A nanobody against a Streptosporangium anti-sigma factor antagonist

The target was an anti-sigma factor antagonist from Streptosporangium: MTRLSVTVSDHSQFSVVSLIGDLDKLSAPQFEEALAGLLTQGRVRIIIDTAGLGFCDSTGVWALLTTMRRAYEQNGWLRLAGVHGFLGRLLELTRLGEAFPIDPDVGESLRQASAGSVSAS

The starting binder was a 119-residue nanobody: QVQLVESGGGMVQPGGSLRLSCAASGFTVSDYIMSWVRRAPGKGPEWVSYILPVKFLGLYADSVKGRFTISRDNAKNTLYLQMNSLKPEDTALYYCARFNLEELSPDYWGQGTQVTVSS

Co-folded model of the target and the binder:
């Protein structure tokens, strides 16, 4: 399964998960397994960087939604960054765009996540 | 077998309220994207609201935001639509539906319950 690259960058308060390639029916299990690993480790505050996605289908959107559900169930959160292309179109067509906190890029997600941490302390 | 049964429709005056119910069987509503869809006379289906399988998060069409509230009772496996400040344009047959993201459309529908808002 080399059609999707899933790279995790751990920060003290959250994790950035960068996706490169295709998030679809074939790769969704790989994505879900990687995110299950983070959630099991208690890393429940997650930024998904989608700037590198070349393709996303409805199975990919479902994987994002179910991962967000799991994060919220553990009192975490999930944000999307860099939504574009097929993912952006699917979220618009299904009217699921408002289900996710979406930032224009990872830089903005990092500022949002860091500001929230500073404010909470 | 999947079944969805809507109830609670009726006639109300503008500004009134109604609460629709959708009893589901054959699946667990909290595991799915559940929706309300309406069909006004002479028009095609119009999406009204989603309730997501994430901790009670509802999404709404712009035309109903602030007036309608979707909810579910997991113990009763039942979906609700609280409709306040009803307007004549809300007159429609209201369907409960289970949304299938792979098909980009509902895969199971109820029979619908009629809501009529008339002055």
């Amino acid at each position: 399964m080399t059609r999707l690259s899933v790279t995790v960058s751990d920060h003290s308060q959250f994790s950035v998960v960068s996706l490169i390639g295709d998030l679809d029916k074939l790769s969704a299990p790989q994505f879900e397994e990687a995110l299950a690993g983070l959630l099991t480790q208690g890393r429940v505050r997650i930024i998904i960087d989608t700037a590198g996605l070349g393709f996303c289908d409805s199975t990919g959107v479902w994987a994002l939604l179910t991962t967000m559900r799991r994060a919220y169930e553990q009192n975490g959160w999930l944000r999307l960054a860099g939504v574009h292309g097929f993912l952006g179109r699917l979220l618009e067509l299904t009217r699921l765009g408002e289900a996710f906190p979406i930032d224009p890029d990872v830089g903005e997600s990092l500022r949002q996540a860091s500001a929230g941490s500073v404010s909470a302390s | 077998q999947v079944q969805l049964v809507e109830s609670g429709g009726g006639m109300v005056q503008p500004g009134g309220s109604l609460r629709l119910s959708c009893a589901a069987s054959g699946f667990t509503v909290s595991d799915y994207i559940m929706s309300w869809v309406r069909r006004a006379p002479g028009k095609g289906p119009e999406w009204v609201s989603y309730i997501l399988p994430v901790k009670f998060l509802g999404l709404y069409a712009d035309s109903v935001k602030g007036r309608f509230t979707i909810s579910r009772d997991n113990a009763k496996n039942t979906l609700y639509l609280q409709m306040n400040s009803l307007k004549p344009e809300d007159t429609a047959l209201y369907y409960c539906a289970r949304f299938n993201l792979e098909e980009l459309s509902p895969d199971y529908w109820g029979q619908g319950t009629q809501v009529t808002v008339s002055s």

The site was largely helical, with a hydrophobic patch around target W62, L65 and L96 and charged side chains at R69, R95 and E98. Binder I33 lay on the patch, W47 rested against target R95, and binder D31 and K65 formed salt bridges with target R69 and E98, respectively. Numbering is sequential along each chain and follows no antibody scheme. All structures and outcomes came from computation, not experiment.

The first design, Y50W, replaced a CDR2 tyrosine that hydrogen-bonded to the target's T94 backbone and lay against R95 and L96. With this substitution, binding was predicted to weaken greatly. No reliable pose emerged; the larger indole, lacking the hydroxyl, may have fitted poorly.

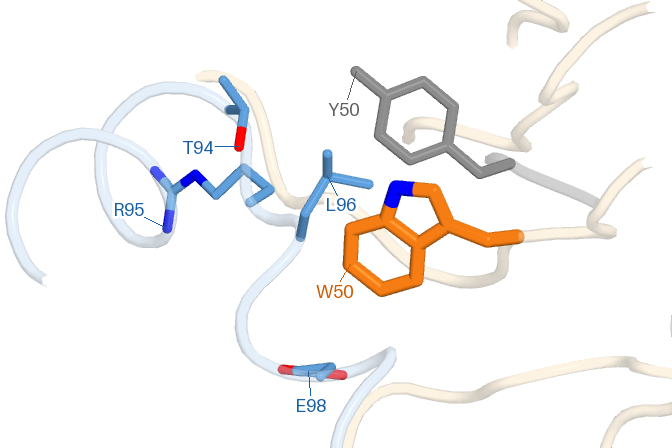
Y50W is shown with the old side chain gray, the new one orange, and target T94, R95, L96 and E98 blue. Throughout, dashed lines are the polar contacts of just the one model drawn; the text goes by what most predictions agree on, which may be fewer bonds.

L59Y changed a CDR2 leucine that touched target L96, E98 and A99. Versus the running best, still the starting nanobody, this variant was predicted to be much the weaker binder. Its placement was uncertain, perhaps because an aromatic ring needed too much room.

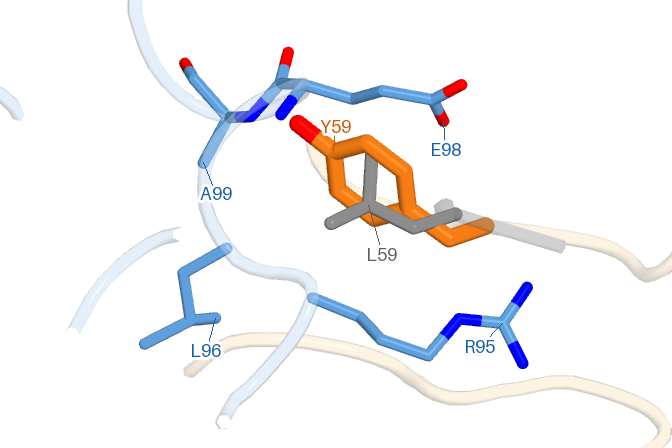
L59Y is shown beside target R95, L96, E98 and A99.

Y32S shortened a CDR1 residue with no stable target contact. The mutant was expected to bind more avidly and became the running best. Serine made no stable contact either, so the contacts left the gain unexplained.

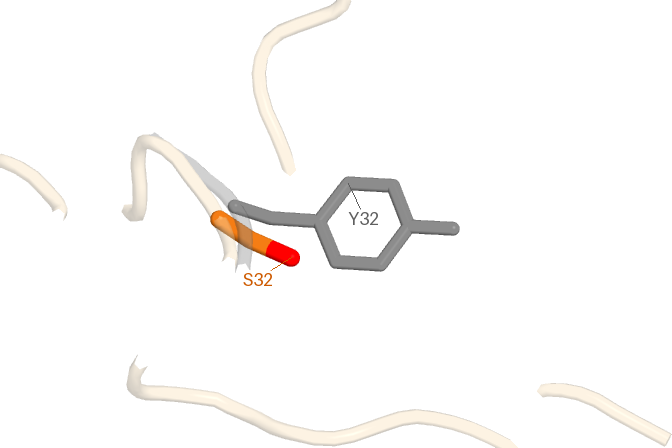
Y32S is shown with no target residue near enough to draw.

L57N+E102T altered a CDR2 leucine resting on target A99 and a CDR3 glutamate grazing target S58. Predicted binding deteriorated, and the pair was dropped. T102 gained a backbone hydrogen bond to S58, but N57 left A99, a loss that may have outweighed the new bond.

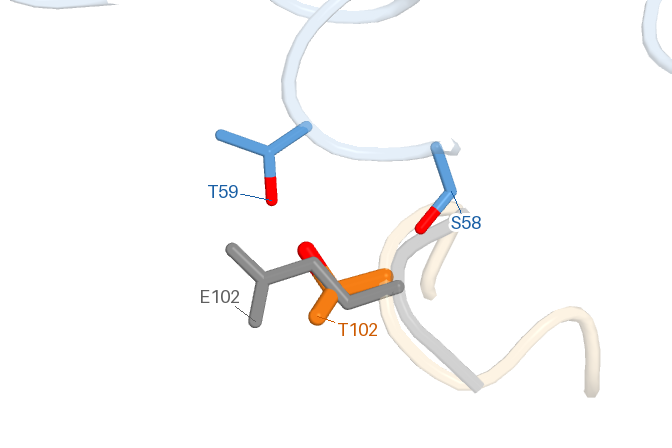
E102T is shown beside target S58 and T59.

K55R+E102L changed that same glutamate and a CDR2 lysine with no lasting contact. With both applied, modelled binding strengthened, and both were kept. R55 stayed free, while L102 made a backbone hydrogen bond to target S58 and packed against T59. A nonpolar side chain plausibly suited this spot, though neither substitution was tested alone.

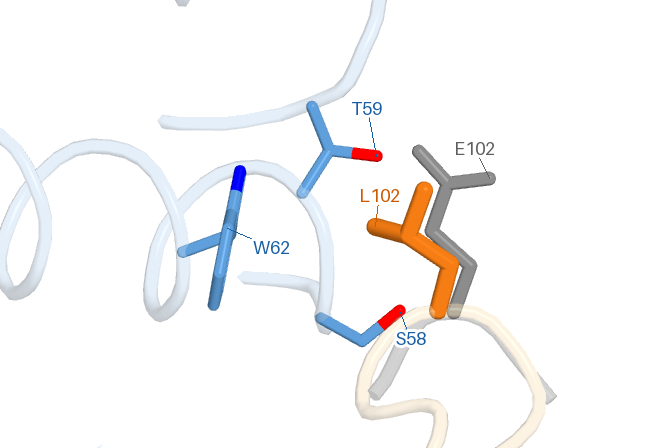
E102L is shown beside target S58, T59 and W62.

L101Y replaced the CDR3 leucine nestled among target V61, W62, T94 and L96. Against the running best, the variant was computed to be a far weaker binder. It found no convincing pose, suggesting that this hydrophobic niche could not take a larger, polar-tipped ring.

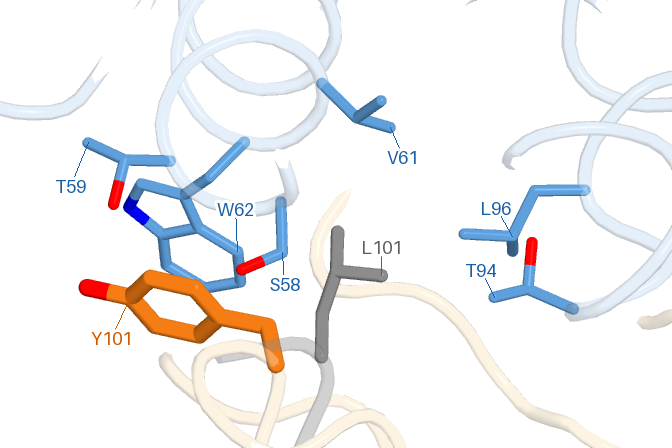
L101Y is shown among target V61, W62, T94 and L96.

T28A+L57R+P106Y changed a residue in each CDR, of which only L57 touched the target, at A99. The mutant was predicted to bind more avidly and was carried forward. None of the new side chains held a steady contact, and binder L52 lost its packing on target L96, so the contacts offered no explanation.

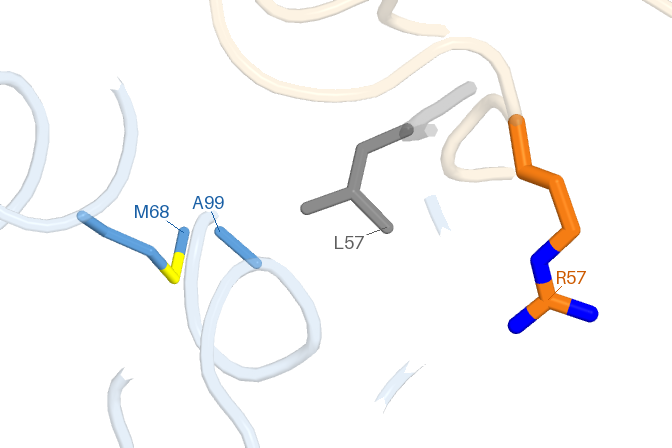
L57R is shown near target M68 and A99.

D31G+L101S replaced the aspartate paired with target R69 and the leucine in the niche, which by now also made a backbone hydrogen bond to target S58. Computed binding deteriorated sharply, and no dependable pose remained. Losing the charge, the hydrophobic bulk or both could have been responsible.

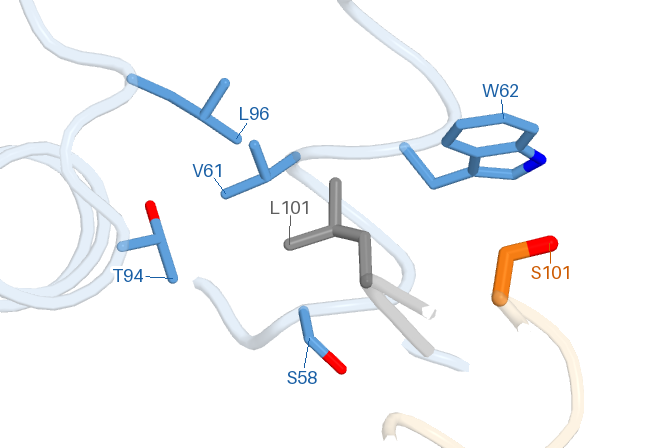
L101S, laid onto the earlier design's pose, is shown among target S58, V61, W62, T94 and L96.

S30D changed a CDR1 serine that brushed target R69. Binding was expected to persist about unchanged, and the running best stood. D30 formed a backbone hydrogen bond to R69, which apparently added little, as can happen when a bond merely replaces one to water.

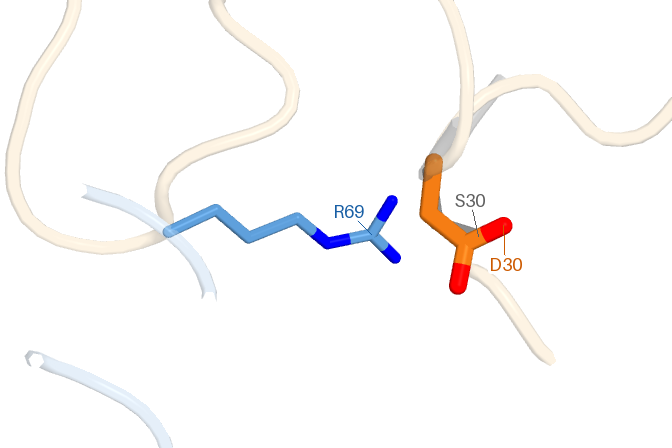
S30D is shown beside target R69.

P53K+R55K+L104F replaced a proline that lay on target W62 and L65 with a backbone hydrogen bond to R69, an arginine skimming target Y72 and A120, and a leucine against target S58. Versus the running best, this was predicted to be a much weaker binder. It could not be placed reliably. Exchanging a rigid proline for a charge beside the hydrophobic patch was one possible cause.

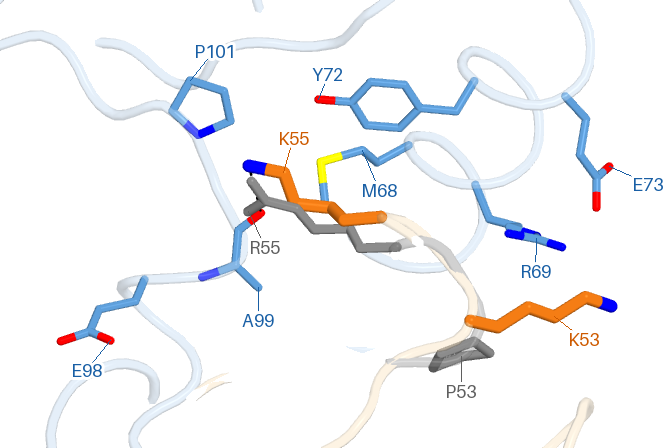
P53K and R55K are shown near target M68, R69, Y72 and A99.

L52I+F99Y altered binder residues touching target A99 and T94, respectively. The mutant was expected to bind about as the running best did, and was not kept. I52 preserved its contact while Y99 only grazed T94, consistent with two conservative changes.

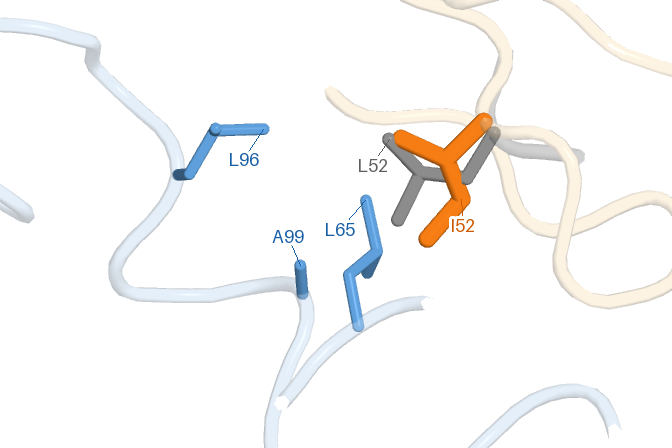
L52I is shown beside target L65, L96 and A99.

Y50G+F99R+L102I changed the tyrosine bonded to target T94, the phenylalanine resting on that residue, and the leucine engaging target S58, T59 and W62. Modelled binding deteriorated severely, with no trustworthy pose. Stripping away the tyrosine's bond and packing may have contributed, but its share could not be separated.

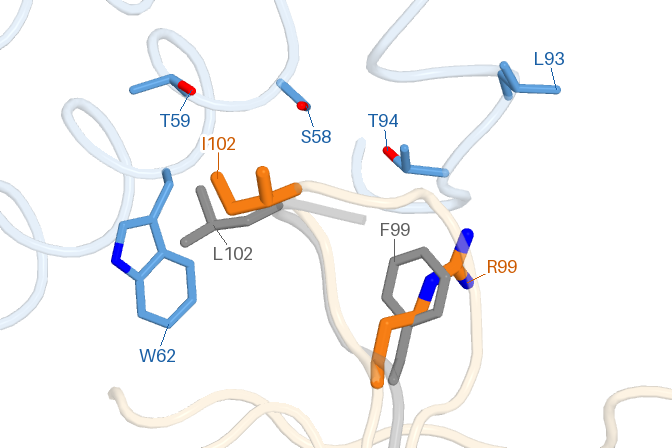
L102I and F99R are shown near target S58, T59, W62 and T94.

S30G+L52I+F99Y revisited the residues touching target A99 and T94, along with the serine brushing target R69. Predicted binding stayed about level, and the running best remained. G30 still brushed R69 and the other two behaved as before, suggesting that little depended on the side chain at binder position 30.

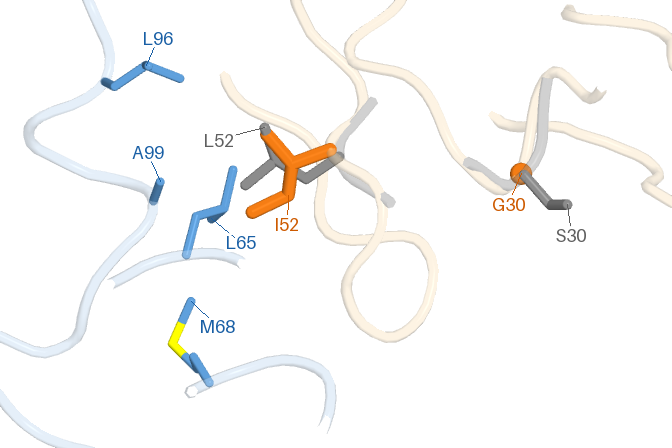
L52I and S30G are shown with target L65, M68, L96 and A99.

D31T+L101F+L104T replaced the partner of target R69, the leucine in the niche and the leucine against target S58. The variant was computed to be far weaker than the running best. F101 still occupied the niche but lacked the backbone bond to S58; the salt bridge disappeared, and T104 had no lasting contact. Binder P53 also lost its bond to R69, and F99 its packing on target T94. Filling the niche was apparently not enough to offset these losses.

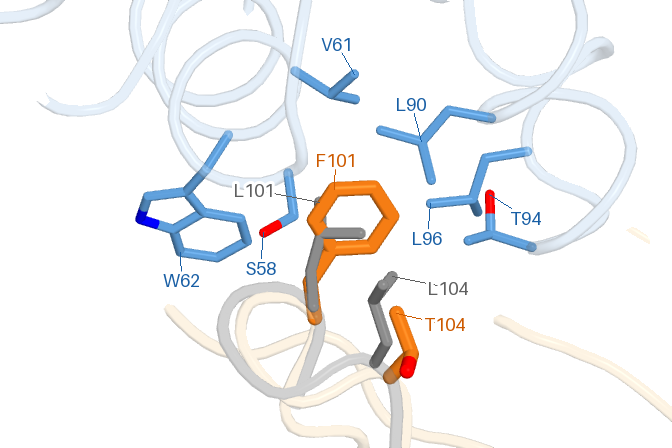
L101F and L104T are shown among target S58, V61, W62, L90, T94 and L96.

Y50R+L52V changed the tyrosine on target T94, R95 and L96 and the leucine on target A99. The mutant was expected to bind less avidly than the running best. R50 kept the hydrogen bond to T94 but lost the packing, while V52 additionally reached target L65 and binder F56 met target Y72. The tyrosine's ring therefore seemed to matter as well as its bond.

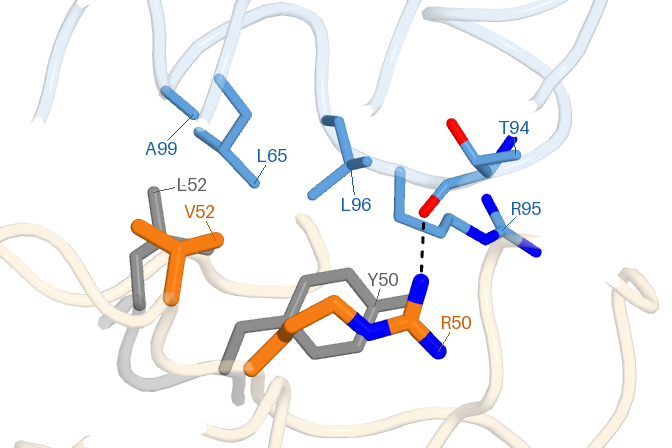
Y50R and L52V are shown beside target L65, T94, R95, L96 and A99.

L52I+F56D altered the leucine on target A99 and a CDR2 phenylalanine without a stable contact. Predicted binding improved, and both substitutions were kept. I52 stayed on A99 and D56 held no steady contact, leaving the cause unclear. L52I had appeared in two neutral designs, which hinted at F56D without isolating it.

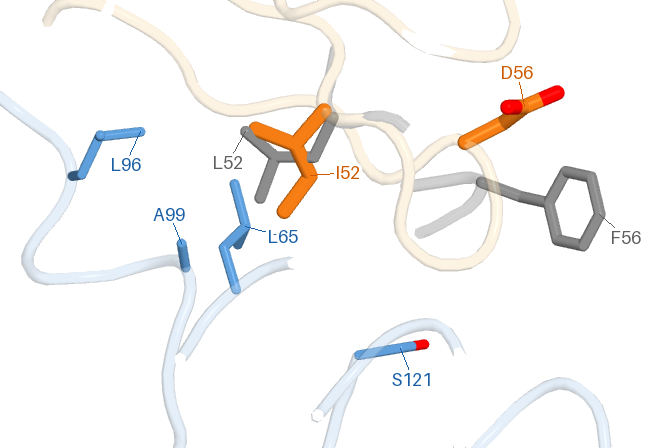
L52I and F56D are shown near target L65, L96, A99 and S121.

V54L+R55K+L59V replaced a valine set among target L65, M68, R69 and Y72, an arginine now lying on Y72, and the leucine spanning target L96, E98 and A99. With these applied, binding was predicted to weaken greatly. K55 kept Y72, but L54 lost it, and V59 touched only E98. Binder Y50 shifted its hydrogen bond from target T94 to R95, P53 left target W62, and R57 lost a bond to the target's E98 backbone. The altered side-chain sizes may have unseated CDR2 as a whole.

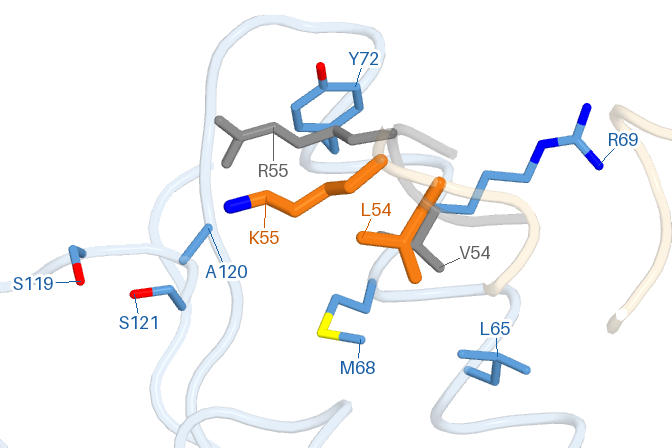
V54L and R55K are shown near target L65, M68, R69 and Y72.

The best design overall carried T28A+Y32S+L52I+K55R+F56D+L57R+E102L+P106Y, had a confidently modelled interface, and was predicted to bind far better than the start: QVQLVESGGGMVQPGGSLRLSCAASGFAVSDSIMSWVRRAPGKGPEWVSYIIPVRDRGLYADSVKGRFTISRDNAKNTLYLQMNSLKPEDTALYYCARFNLLELSYDYWGQGTQVTVSS

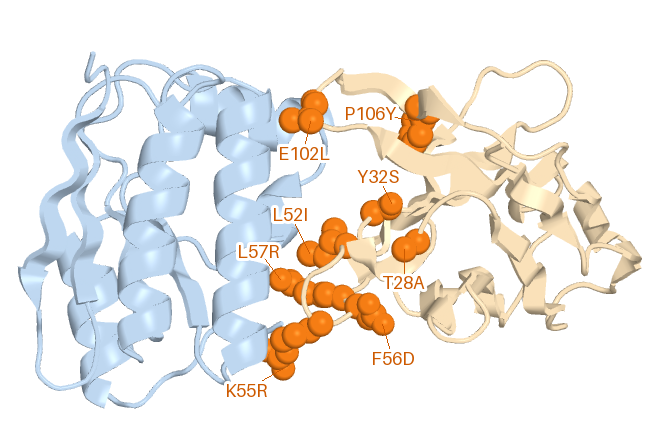
The final complex is shown with the target pale blue, the binder pale orange, and side chains differing from the start as orange spheres.

The predictions favored closely fitted nonpolar side chains on this target's hydrophobic surface: binder I33, P53, L101 and L102 around target W62, V54 between target L65 and Y72, leucine or isoleucine at 52 on target A99, and L59 across target L96 to A99. At binder position 50 they favored tyrosine, which supplied both packing and a hydrogen bond to the target's T94 backbone. Polar contacts completed the interface, with D31 paired to target R69, K65 to target E98, and R57 bonded to the target backbone at E98, A99 and S121.

The clearest substitutions to avoid were the enlargements Y50W, L59Y and L101Y, each predicted to be very costly alone. Combinations that removed D31, changed P53 or V54, or shrank binder residues 50, 59 or 101 were also disfavored. Several predicted gains came at positions with little direct contact, so the predictions favored preserving the fitted core and varying the residues around it.